A binder for this site has to solve two chemical problems at once. The surface of the target, an Rrf2 family transcriptional regulator from Cellulomonas, places nonpolar and aromatic side chains close to acidic and basic ones. Covering the former releases water, which is favorable, whereas covering the latter costs energy unless the binder supplies polar partners in its place.

The target sequence is MPVHISAKVDYAVRALLLLAERAPDLVTAEALSTEQDLPREYAEQILTELRKLGYVVSKRGARGGFHLARPADEVLVGPVVAALEGPFVTVRAAPPDRLEYRGVAQHLPTLWGAIDETLHGVLDHVTLADLLAGPVLDVREGAAG

The starting design, a minibinder of 85 residues, is PSFMEEVEAEYERLKEEYEAAPLEEKEDLNFDLLAHVFNAKYKVMDMHAQGLPEEEYEEKMAQLDELLEEAYALKAELEAELAAQ

The predicted pose of the binder on its target:
């Protein structure tokens, strides 16, 4: 089945990548807006949310801006997605492991859980540094699904 | 309730919480109010990418932009009050 990445996750990962590329230099919301072609308000809001989640640090003042809280090779994409959006796979708005099925459907939780594990198997092993270095995975080849 | 009805109801709830809060809590609550509106805008962007017609997208965004303008006006008032301390 196709995977849908939300606009929020897309913007957040793009923000983190710019910060990772520029580390240790500060990046302003204006620079993010210009370089990633994001509306300024979205750039400001996403950087603030990432700071509240502990991924970004801000410095106030005229020469202020944002930088990564940790080295780019320690920031994994999967945990970032989970912090922003919660579970990547839900069935009827619940995580797969909370569902109870009976009879002929009794094995569906294992299937849904396997899909979730496969997605995390990709995302939990890719750092920001990996993405900066070049193409790390071809999701279509890896997902075979 | 429709998506916009749910968004507006939660916005009003968050706004009431913001208005009732002591000054020292208002910055975080204003952030929550702004975050709610931006999360709704992200969702409308996703709907558009999934086929929501352009006219409906523009209408929803215009409604959300009205909420956003109000949330920013509250932020500006808060900043002025904090500067007067």
């Amino acid at each position: 089945m196709p995977v849908h990445i939300s606009a929020k996750v897309d913007y957040a990962v793009r923000a983190l990548l710019l910060l990772a590329e520029r580390a240790p230099d500060l990046v302003t919301a204006e620079a993010l807006s210009t370089e990633q072609d994001l509306p300024r308000e979205y750039a400001e809001q996403i950087l603030t949310e990432l700071r509240k989640l502990g991924y970004v640090v801000s410095k106030r003042g005229a020469r202020g801006g944002f930088h990564l809280a940790r080295p780019a090779d320690e920031v994994l994409v999967g945990p970032v997605v989970a912090a922003l959006e919660g579970p990547f796979v839900t069935v009827r708005a619940a995580p797969p492991d909370r569902l109870e099925y009976r009879g002929v459907a009794q094995h569906l939780p294992t299937l849904w859980g396997a899909i979730d594990e496969t997605l995390h198997g990709v995302l939990d092993h890719v750092t920001l540094a990996d993405l900066l270095a070049g193409p790390v995975l071809d999701v279509r080849e890896g997902a075979a699904g | 309730p429709s998506f916009m009805e749910e968004v507006e109801a939660e916005y009003e709830r968050l706004k009431e919480e913001y208005e009732a809060a002591p000054l020292e809590e208002k910055e975080d609550l204003n952030f929550d109010l702004l975050a709610h509106v931006f999360n709704a805008k992200y969702k409308v962007m996703d709907m558009h990418a999934q086929g929501l017609p352009e006219e409906e997208y523009e209408e929803k965004m215009a409604q959300l932009d009205e909420l956003l303008e109000e949330a920013y006006a509250l932020k500006a008032e808060l900043e002025a009050e904090l500067a007067a301390q």

All structures and outcomes here come from a predictive model, not from measurement, and real binding may differ.

The starting design meets the target with its second helix. Toward one end, binder Asp28 and Phe31 lie against target Lys52. In the middle, binder Phe38, Lys41, Tyr42 and Met45 gather around target Tyr42. Farther along, binder Asp46 and Gln50 reach the target's N-terminal residues. Each candidate is made from the best design so far, called the reference, and compared with it. Mutations always refer to the binder.

The first candidate carries p.Leu34Val, which on this prediction would make binding no different. Leu34, in helix 2, only grazes target Gln45, and the shorter valine does the same, so there is probably little packing to lose. Elsewhere, binder Lys41 gains a salt bridge to target Glu41, while binder Gln50 loses its hydrogen bond to target His4. The starting design remains the reference.

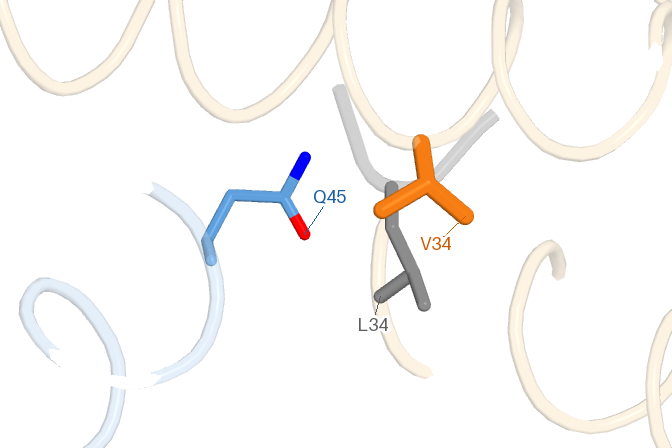
The site of p.Leu34Val beside target Gln45, with the old side chain in gray, the new one in orange and target residues in blue. The close-ups each come from a single predicted structure, whose polar contacts are dashed; the text counts only contacts that most of the models share.

With p.Tyr42Lys, the predicted association of binder and target deteriorates sharply. The binder's tyrosine packs against target Ala7, Lys8, Tyr11 and Tyr42, and with lysine the model finds no dependable binding position. A flexible, charged chain is presumably a poor substitute for a broad ring here, especially beside the positive charge of target Lys8. The mutation is discarded.

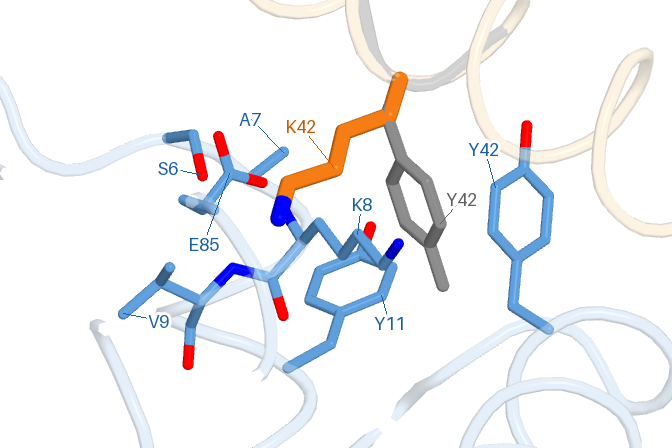
The p.Tyr42Lys variant laid onto the earlier pose, with target Ser6, Ala7, Lys8, Tyr11 and Tyr42 among the residues drawn.

The mutation p.Met45Arg appears to impair predicted binding severely. Met45, about one turn along the helix, lies against target Ala7, Tyr11 and Tyr42. The arginine candidate cannot be placed with confidence, so its contacts are unknown. The likely difficulty is the cost of stripping water from a guanidinium group on a largely nonpolar patch. Methionine stays.

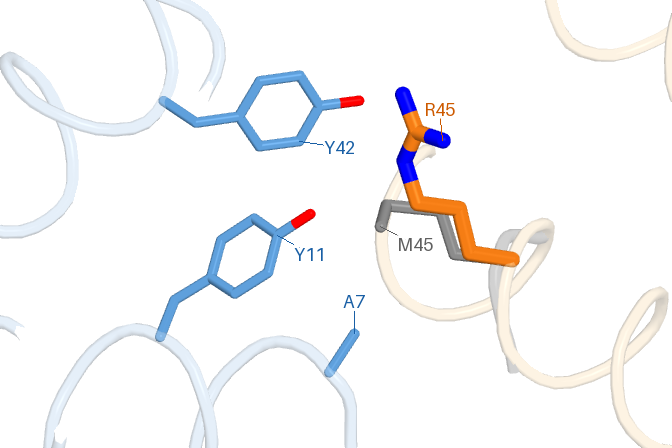
The p.Met45Arg variant superposed on the earlier pose, near target Ala7, Tyr11 and Tyr42.

On this prediction, p.Lys41Phe would make binding weaker. The binder's lysine rests on target Tyr42, as the methylene groups of a lysine can while its charged tip stays in water. With phenylalanine the arrangement of the complex becomes uncertain. A rigid ring may be harder to accommodate, even next to another aromatic residue, and the mutation is not kept.

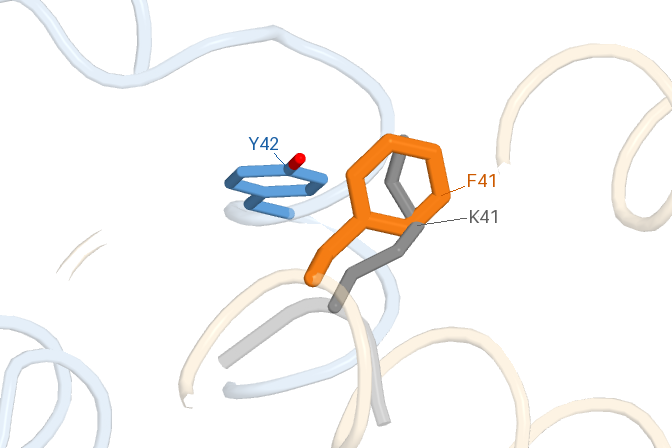
The mutation p.Lys41Phe next to target Tyr42.

With p.Asp46His, the modelled association seems to deteriorate greatly. Asp46 packs against target Ser6 and accepts a hydrogen bond from the backbone of target Ala7, at the start of a helix, where exposed amide groups welcome a small oxygen-bearing side chain. Histidine leaves no reliable pose, perhaps because its ring is too bulky for so close an approach to the backbone. The reference is unchanged.

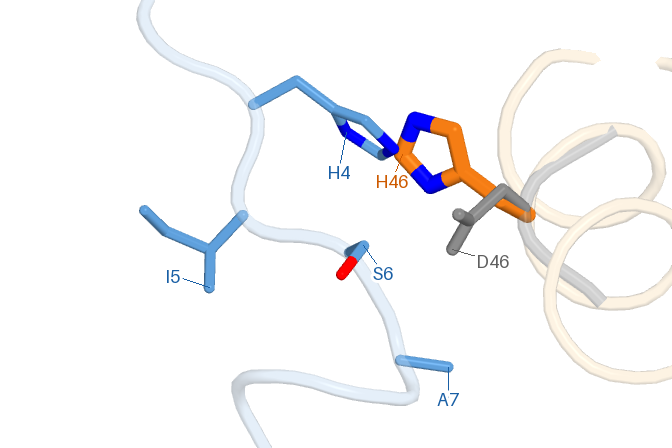
The p.Asp46His variant placed on the earlier pose, beside target His4, Ile5, Ser6 and Ala7.

The mutation p.Phe38Ile appears to do major harm to predicted binding. Phe38, midway along the contact helix, packs against target Glu41, Tyr42 and Gln45, and the isoleucine candidate has no well-defined docking position. Since both residues are hydrophobic, shape probably matters: a short, β-branched chain cannot cover the same surface as a flat ring. Phe38 is retained.

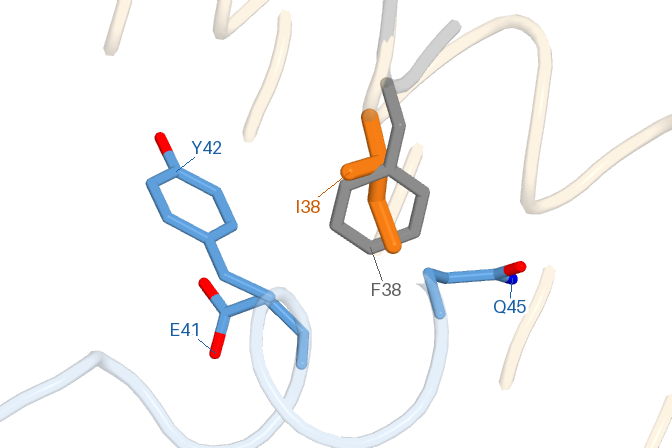
The mutation p.Phe38Ile with target Glu41, Tyr42 and Gln45.

At the same position, p.Phe38Lys would make binding much weaker on this prediction. Lysine could in principle pair with target Glu41, but the model settles on no convincing complex. Any such attraction seems insufficient to replace the ring's packing against target Glu41, Tyr42 and Gln45. This candidate is also set aside.

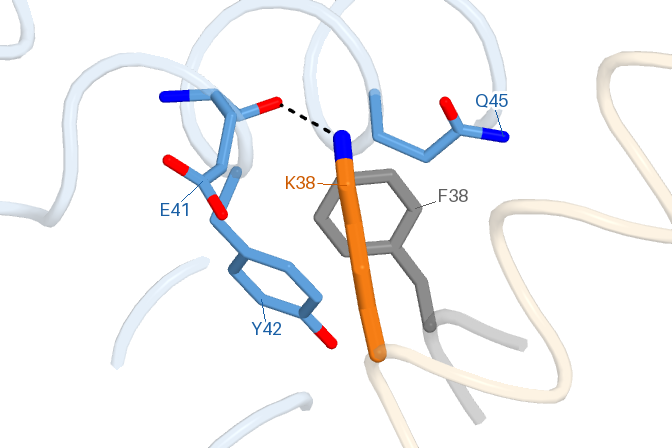
The mutation p.Phe38Lys facing target Glu41, Tyr42 and Gln45.

With p.Phe31Arg + p.Lys41Ile + p.Gln50Tyr, the predicted association seems to deteriorate. In the reference, Phe31 packs on target Thr48, Glu49 and Lys52, Lys41 lies on target Tyr42, and Gln50 hydrogen-bonds to target His4. The candidate's pose is too uncertain to show what replaces these contacts. Arginine may be repelled by target Arg51 and Lys52, but the loss cannot be assigned to any single mutation, and none is kept.

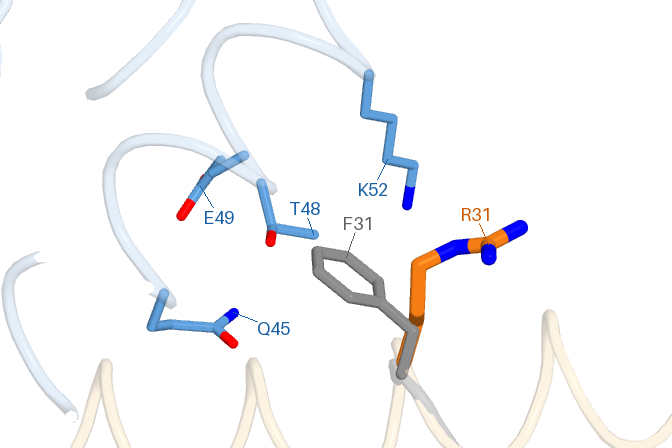
The mutation p.Phe31Arg near target Gln45, Thr48, Glu49 and Lys52.

The mutation p.Phe38Tyr appears to impair predicted binding, though less than isoleucine or lysine does at this position. Here too the pose is doubtful. Keeping the ring may preserve some of the fit against target Glu41, Tyr42 and Gln45, while the added hydroxyl may lack room or a partner. The reference keeps phenylalanine.

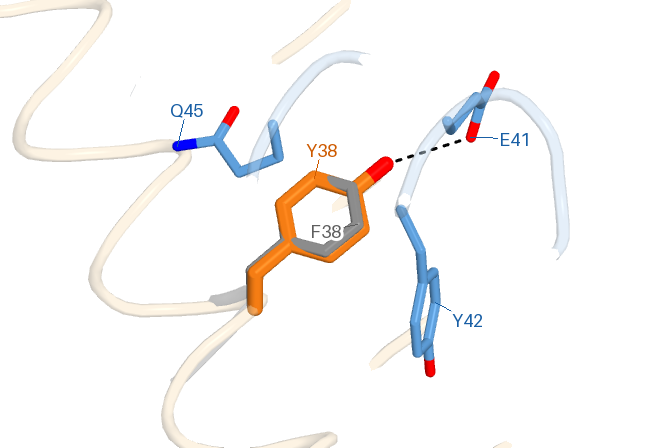
The mutation p.Phe38Tyr alongside target Glu41, Tyr42 and Gln45.

On this prediction, p.Ala35Gly + p.Lys41Gly + p.Asp46Ser would make binding about the same. All of these shorten side chains on helix 2. Position 35 loses its slight touch on target Gln45, Gly41 only brushes target Tyr42, and Ser46 keeps a faint contact with target Ala7 without the backbone hydrogen bond. The binder also loses the links from Asp28 to target Lys52, Met45 to target Tyr11 and Gln50 to target His4.

In exchange, binder Tyr42 reaches target Ile46, and binder Met45 reaches target Leu38 and Pro39. This new nonpolar packing may offset the losses. Small residues are thus tolerated at positions 41 and 46, at least in this combination, but the starting design remains the reference.

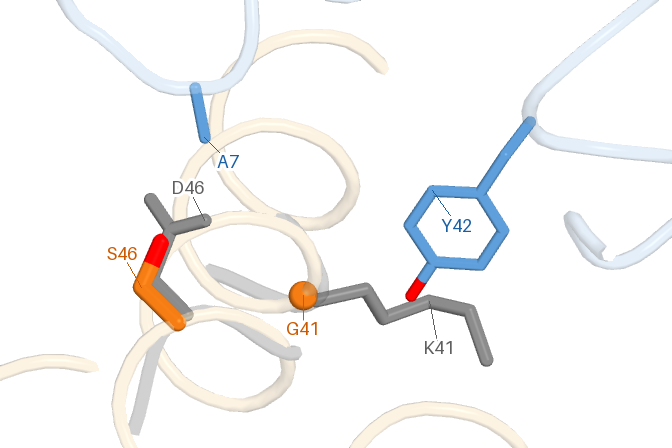
The mutations p.Asp46Ser and p.Lys41Gly near target Ala7 and Tyr42, with the old binder laid onto the new pose.

With p.Phe31Glu, the predicted association seems to improve. Phenylalanine packs on target Thr48, Glu49 and Lys52, whereas glutamate keeps the contact with Thr48 and forms salt bridges with target Arg51 and Lys52. Binder Asp32 also takes over from Asp28 as a partner for target Lys52. This basic end of the site appears to be better served by an opposite charge than by a hydrophobic cover. The candidate becomes the reference.

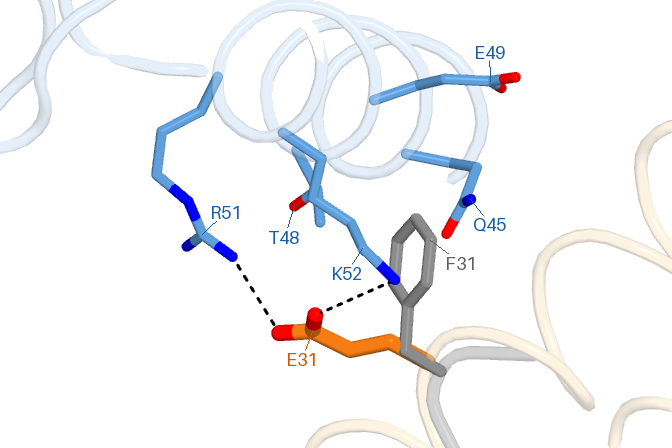
The mutation p.Phe31Glu among target Gln45, Thr48, Glu49, Arg51 and Lys52.

The combination p.Ala20Asn + p.Lys41Met + p.Gln50Glu appears to have no appreciable effect on predicted binding. Position 20, in helix 1, makes no lasting contact with the target as either residue. Methionine packs on target Tyr42 as lysine does, suggesting that this contact needs no charge. Gln50 only skims target His4 in the current reference, and glutamate does likewise. These mutations are not carried forward.

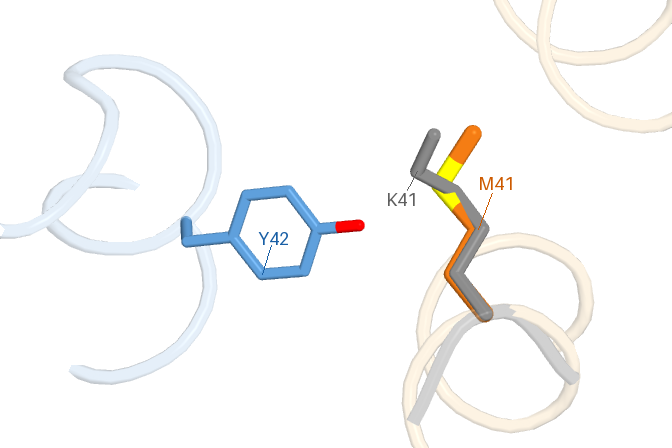
The mutation p.Lys41Met against target Tyr42.

On this prediction, p.Asp32Glu + p.Leu34Tyr + p.Gln50Arg would make binding weaker. Arg50 gains a hydrogen bond to target His4, but Glu32 fails to keep the aspartate's salt bridge with target Lys52, and Tyr34 gives up the light contact with target Gln45. Binder Glu31 also stops packing on target Thr48. Disturbance of the acidic cluster is a plausible cause, although the mutations are not tested separately. The reference stands.

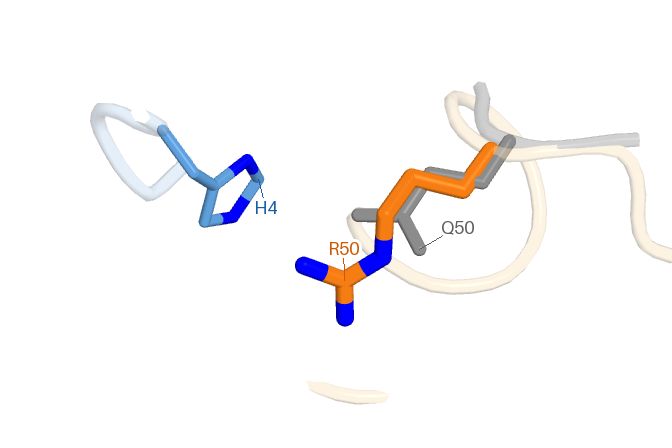
The mutation p.Gln50Arg beside target His4.

With p.Ala35Gly alone, the modelled association seems to improve. Both alanine and glycine make only marginal contact with target Gln45, so the contacts do not explain the gain. Removing a methyl group might let the helices settle together more comfortably, but this is conjecture, and glycine usually costs some helix stability. The new reference carries Glu31 and Gly35.

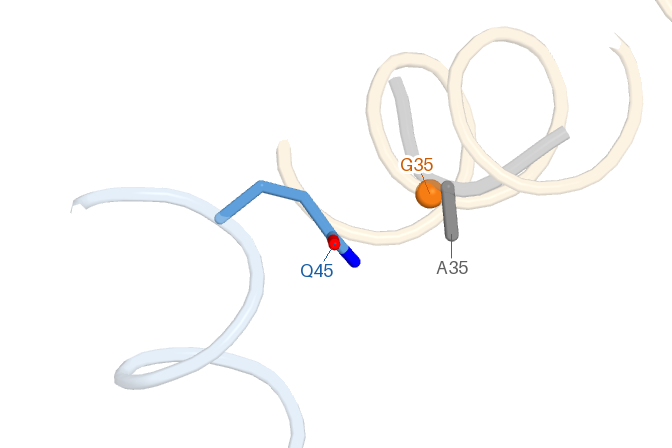
The mutation p.Ala35Gly opposite target Gln45.

The combination p.Tyr42Phe + p.Met45Leu + p.Leu68Lys appears to improve predicted binding. Phe42 keeps the tyrosine's packing against target Ala7, Lys8, Tyr11 and Tyr42 and adds target Ile46, so the hydroxyl seems dispensable. Leu45 covers target Ala7 and Tyr42, just as methionine does in the reference. On helix 3, where Leu68 hardly reaches target Glu41, Lys68 packs against it and forms a salt bridge. Either the wider nonpolar contact or the new charge pair could contribute, and the credit cannot be divided. All three mutations enter the reference.

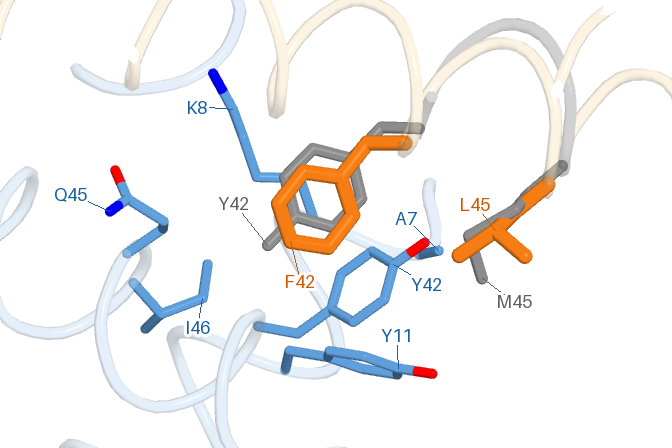
The mutations p.Tyr42Phe and p.Met45Leu with target Ala7, Lys8, Tyr11, Tyr42, Gln45 and Ile46.

On this prediction, p.Phe38Ser + p.Lys68Tyr + p.Tyr72Lys would make binding far weaker. In the reference, Phe38 and the helix 3 residues Lys68 and Tyr72 all pack against target Glu41, with Lys68 also pairing with its charge. Replacing them together leaves no trustworthy pose. The other substitutions of Phe38 make the loss of its ring a likely cause, though the helix 3 changes may add to it. The candidate is discarded.

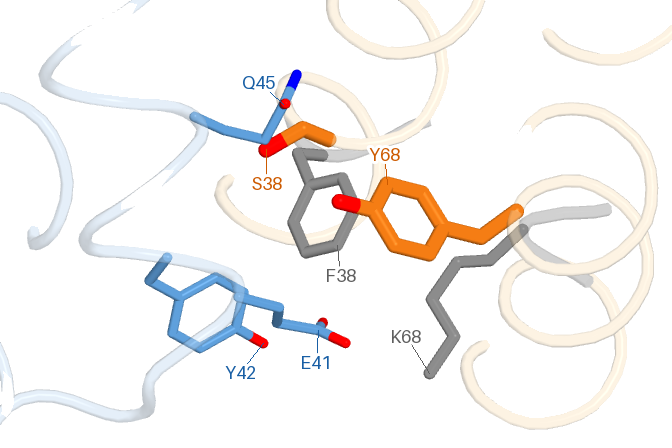
The mutations p.Phe38Ser and p.Lys68Tyr near target Glu41, Tyr42 and Gln45.

With p.Glu31Tyr + p.Leu45Met + p.Lys68Leu, the predicted association seems to deteriorate markedly. Tyr31 still packs on target Thr48 but cannot make the salt bridges to target Arg51 and Lys52, and Leu68 loses hold of target Glu41. Met45 adds contact with target Tyr11, and binder Asp46 now packs on target His4. The extra packing apparently fails to repay the lost charge pairs, although no single mutation is isolated. The reference is kept.

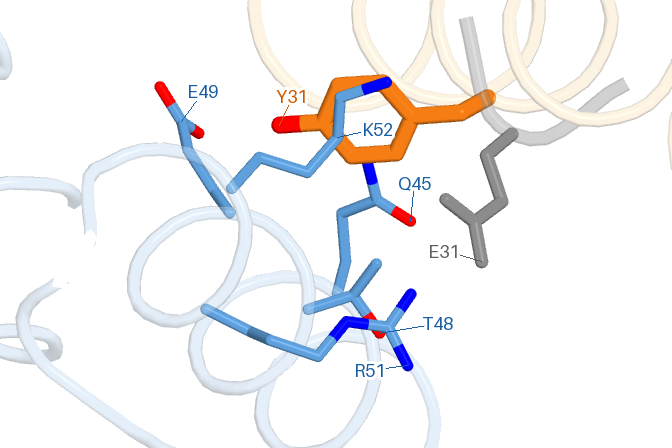
The mutation p.Glu31Tyr with target Gln45, Thr48, Glu49, Arg51 and Lys52.

The mutation p.Lys41Arg appears to impair predicted binding. Arginine packs on target Tyr42 as lysine does and adds a hydrogen bond to it, while binder Tyr72 gains a hydrogen bond to target Glu41. These contacts do not account for the decline. Since methionine and glycine are tolerated in combinations, whereas phenylalanine and arginine each do harm alone, a bulky planar group may be unwelcome here. Lys41 stays.

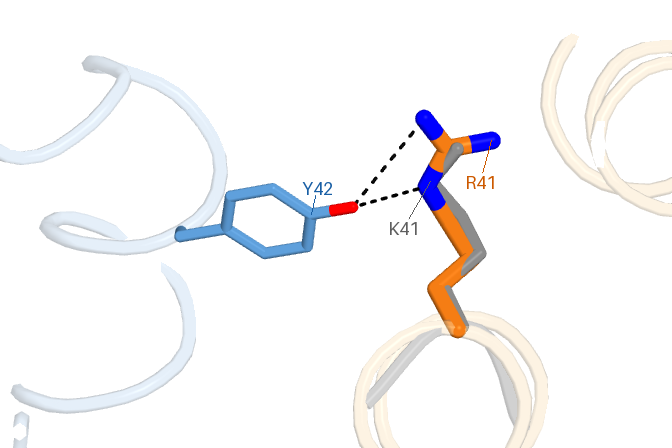
The mutation p.Lys41Arg beside target Tyr42.

The best design overall therefore carries p.Phe31Glu + p.Ala35Gly + p.Tyr42Phe + p.Met45Leu + p.Leu68Lys. It is predicted to bind far better than the starting design, and its interface is modelled with confidence.

Its sequence is PSFMEEVEAEYERLKEEYEAAPLEEKEDLNEDLLGHVFNAKFKVLDMHAQGLPEEEYEEKMAQLDELKEEAYALKAELEAELAAQ

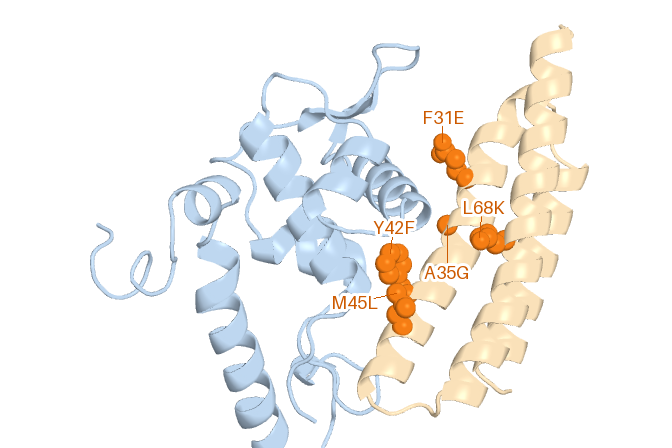
The whole final complex, with the target in pale blue, the binder in pale orange and side chains that differ from the start as orange spheres.

For this target, the predictions favor a nonpolar center flanked by complementary charges. Binder position 38 is best as phenylalanine, spread over target Glu41, Tyr42 and Gln45. Position 42 suits an aromatic ring against target Ala7, Lys8, Tyr11, Tyr42 and Ile46, and position 45 suits leucine or methionine. At the basic end, the predictions favor Glu31 paired with target Arg51 and Lys52, accompanied in the final model by binder Asp32 on target Lys52 and binder Glu27 on target Arg60. Target Glu41 is met by binder Lys68 and Tyr72, though their individual contributions are untested.

Around this core, the predictions favor glycine at position 35, a slender side chain at 41, and a small polar one at 46, where aspartate bonds to the backbone of target Ala7. Binder Asn39 hydrogen-bonds to target Lys8 in both the starting and final designs. What the predictions disfavor is positive charge at positions 38, 42 and 45, any tested replacement of Phe38, bulky groups at 41 and 46, and trading the flanking salt bridges for extra packing.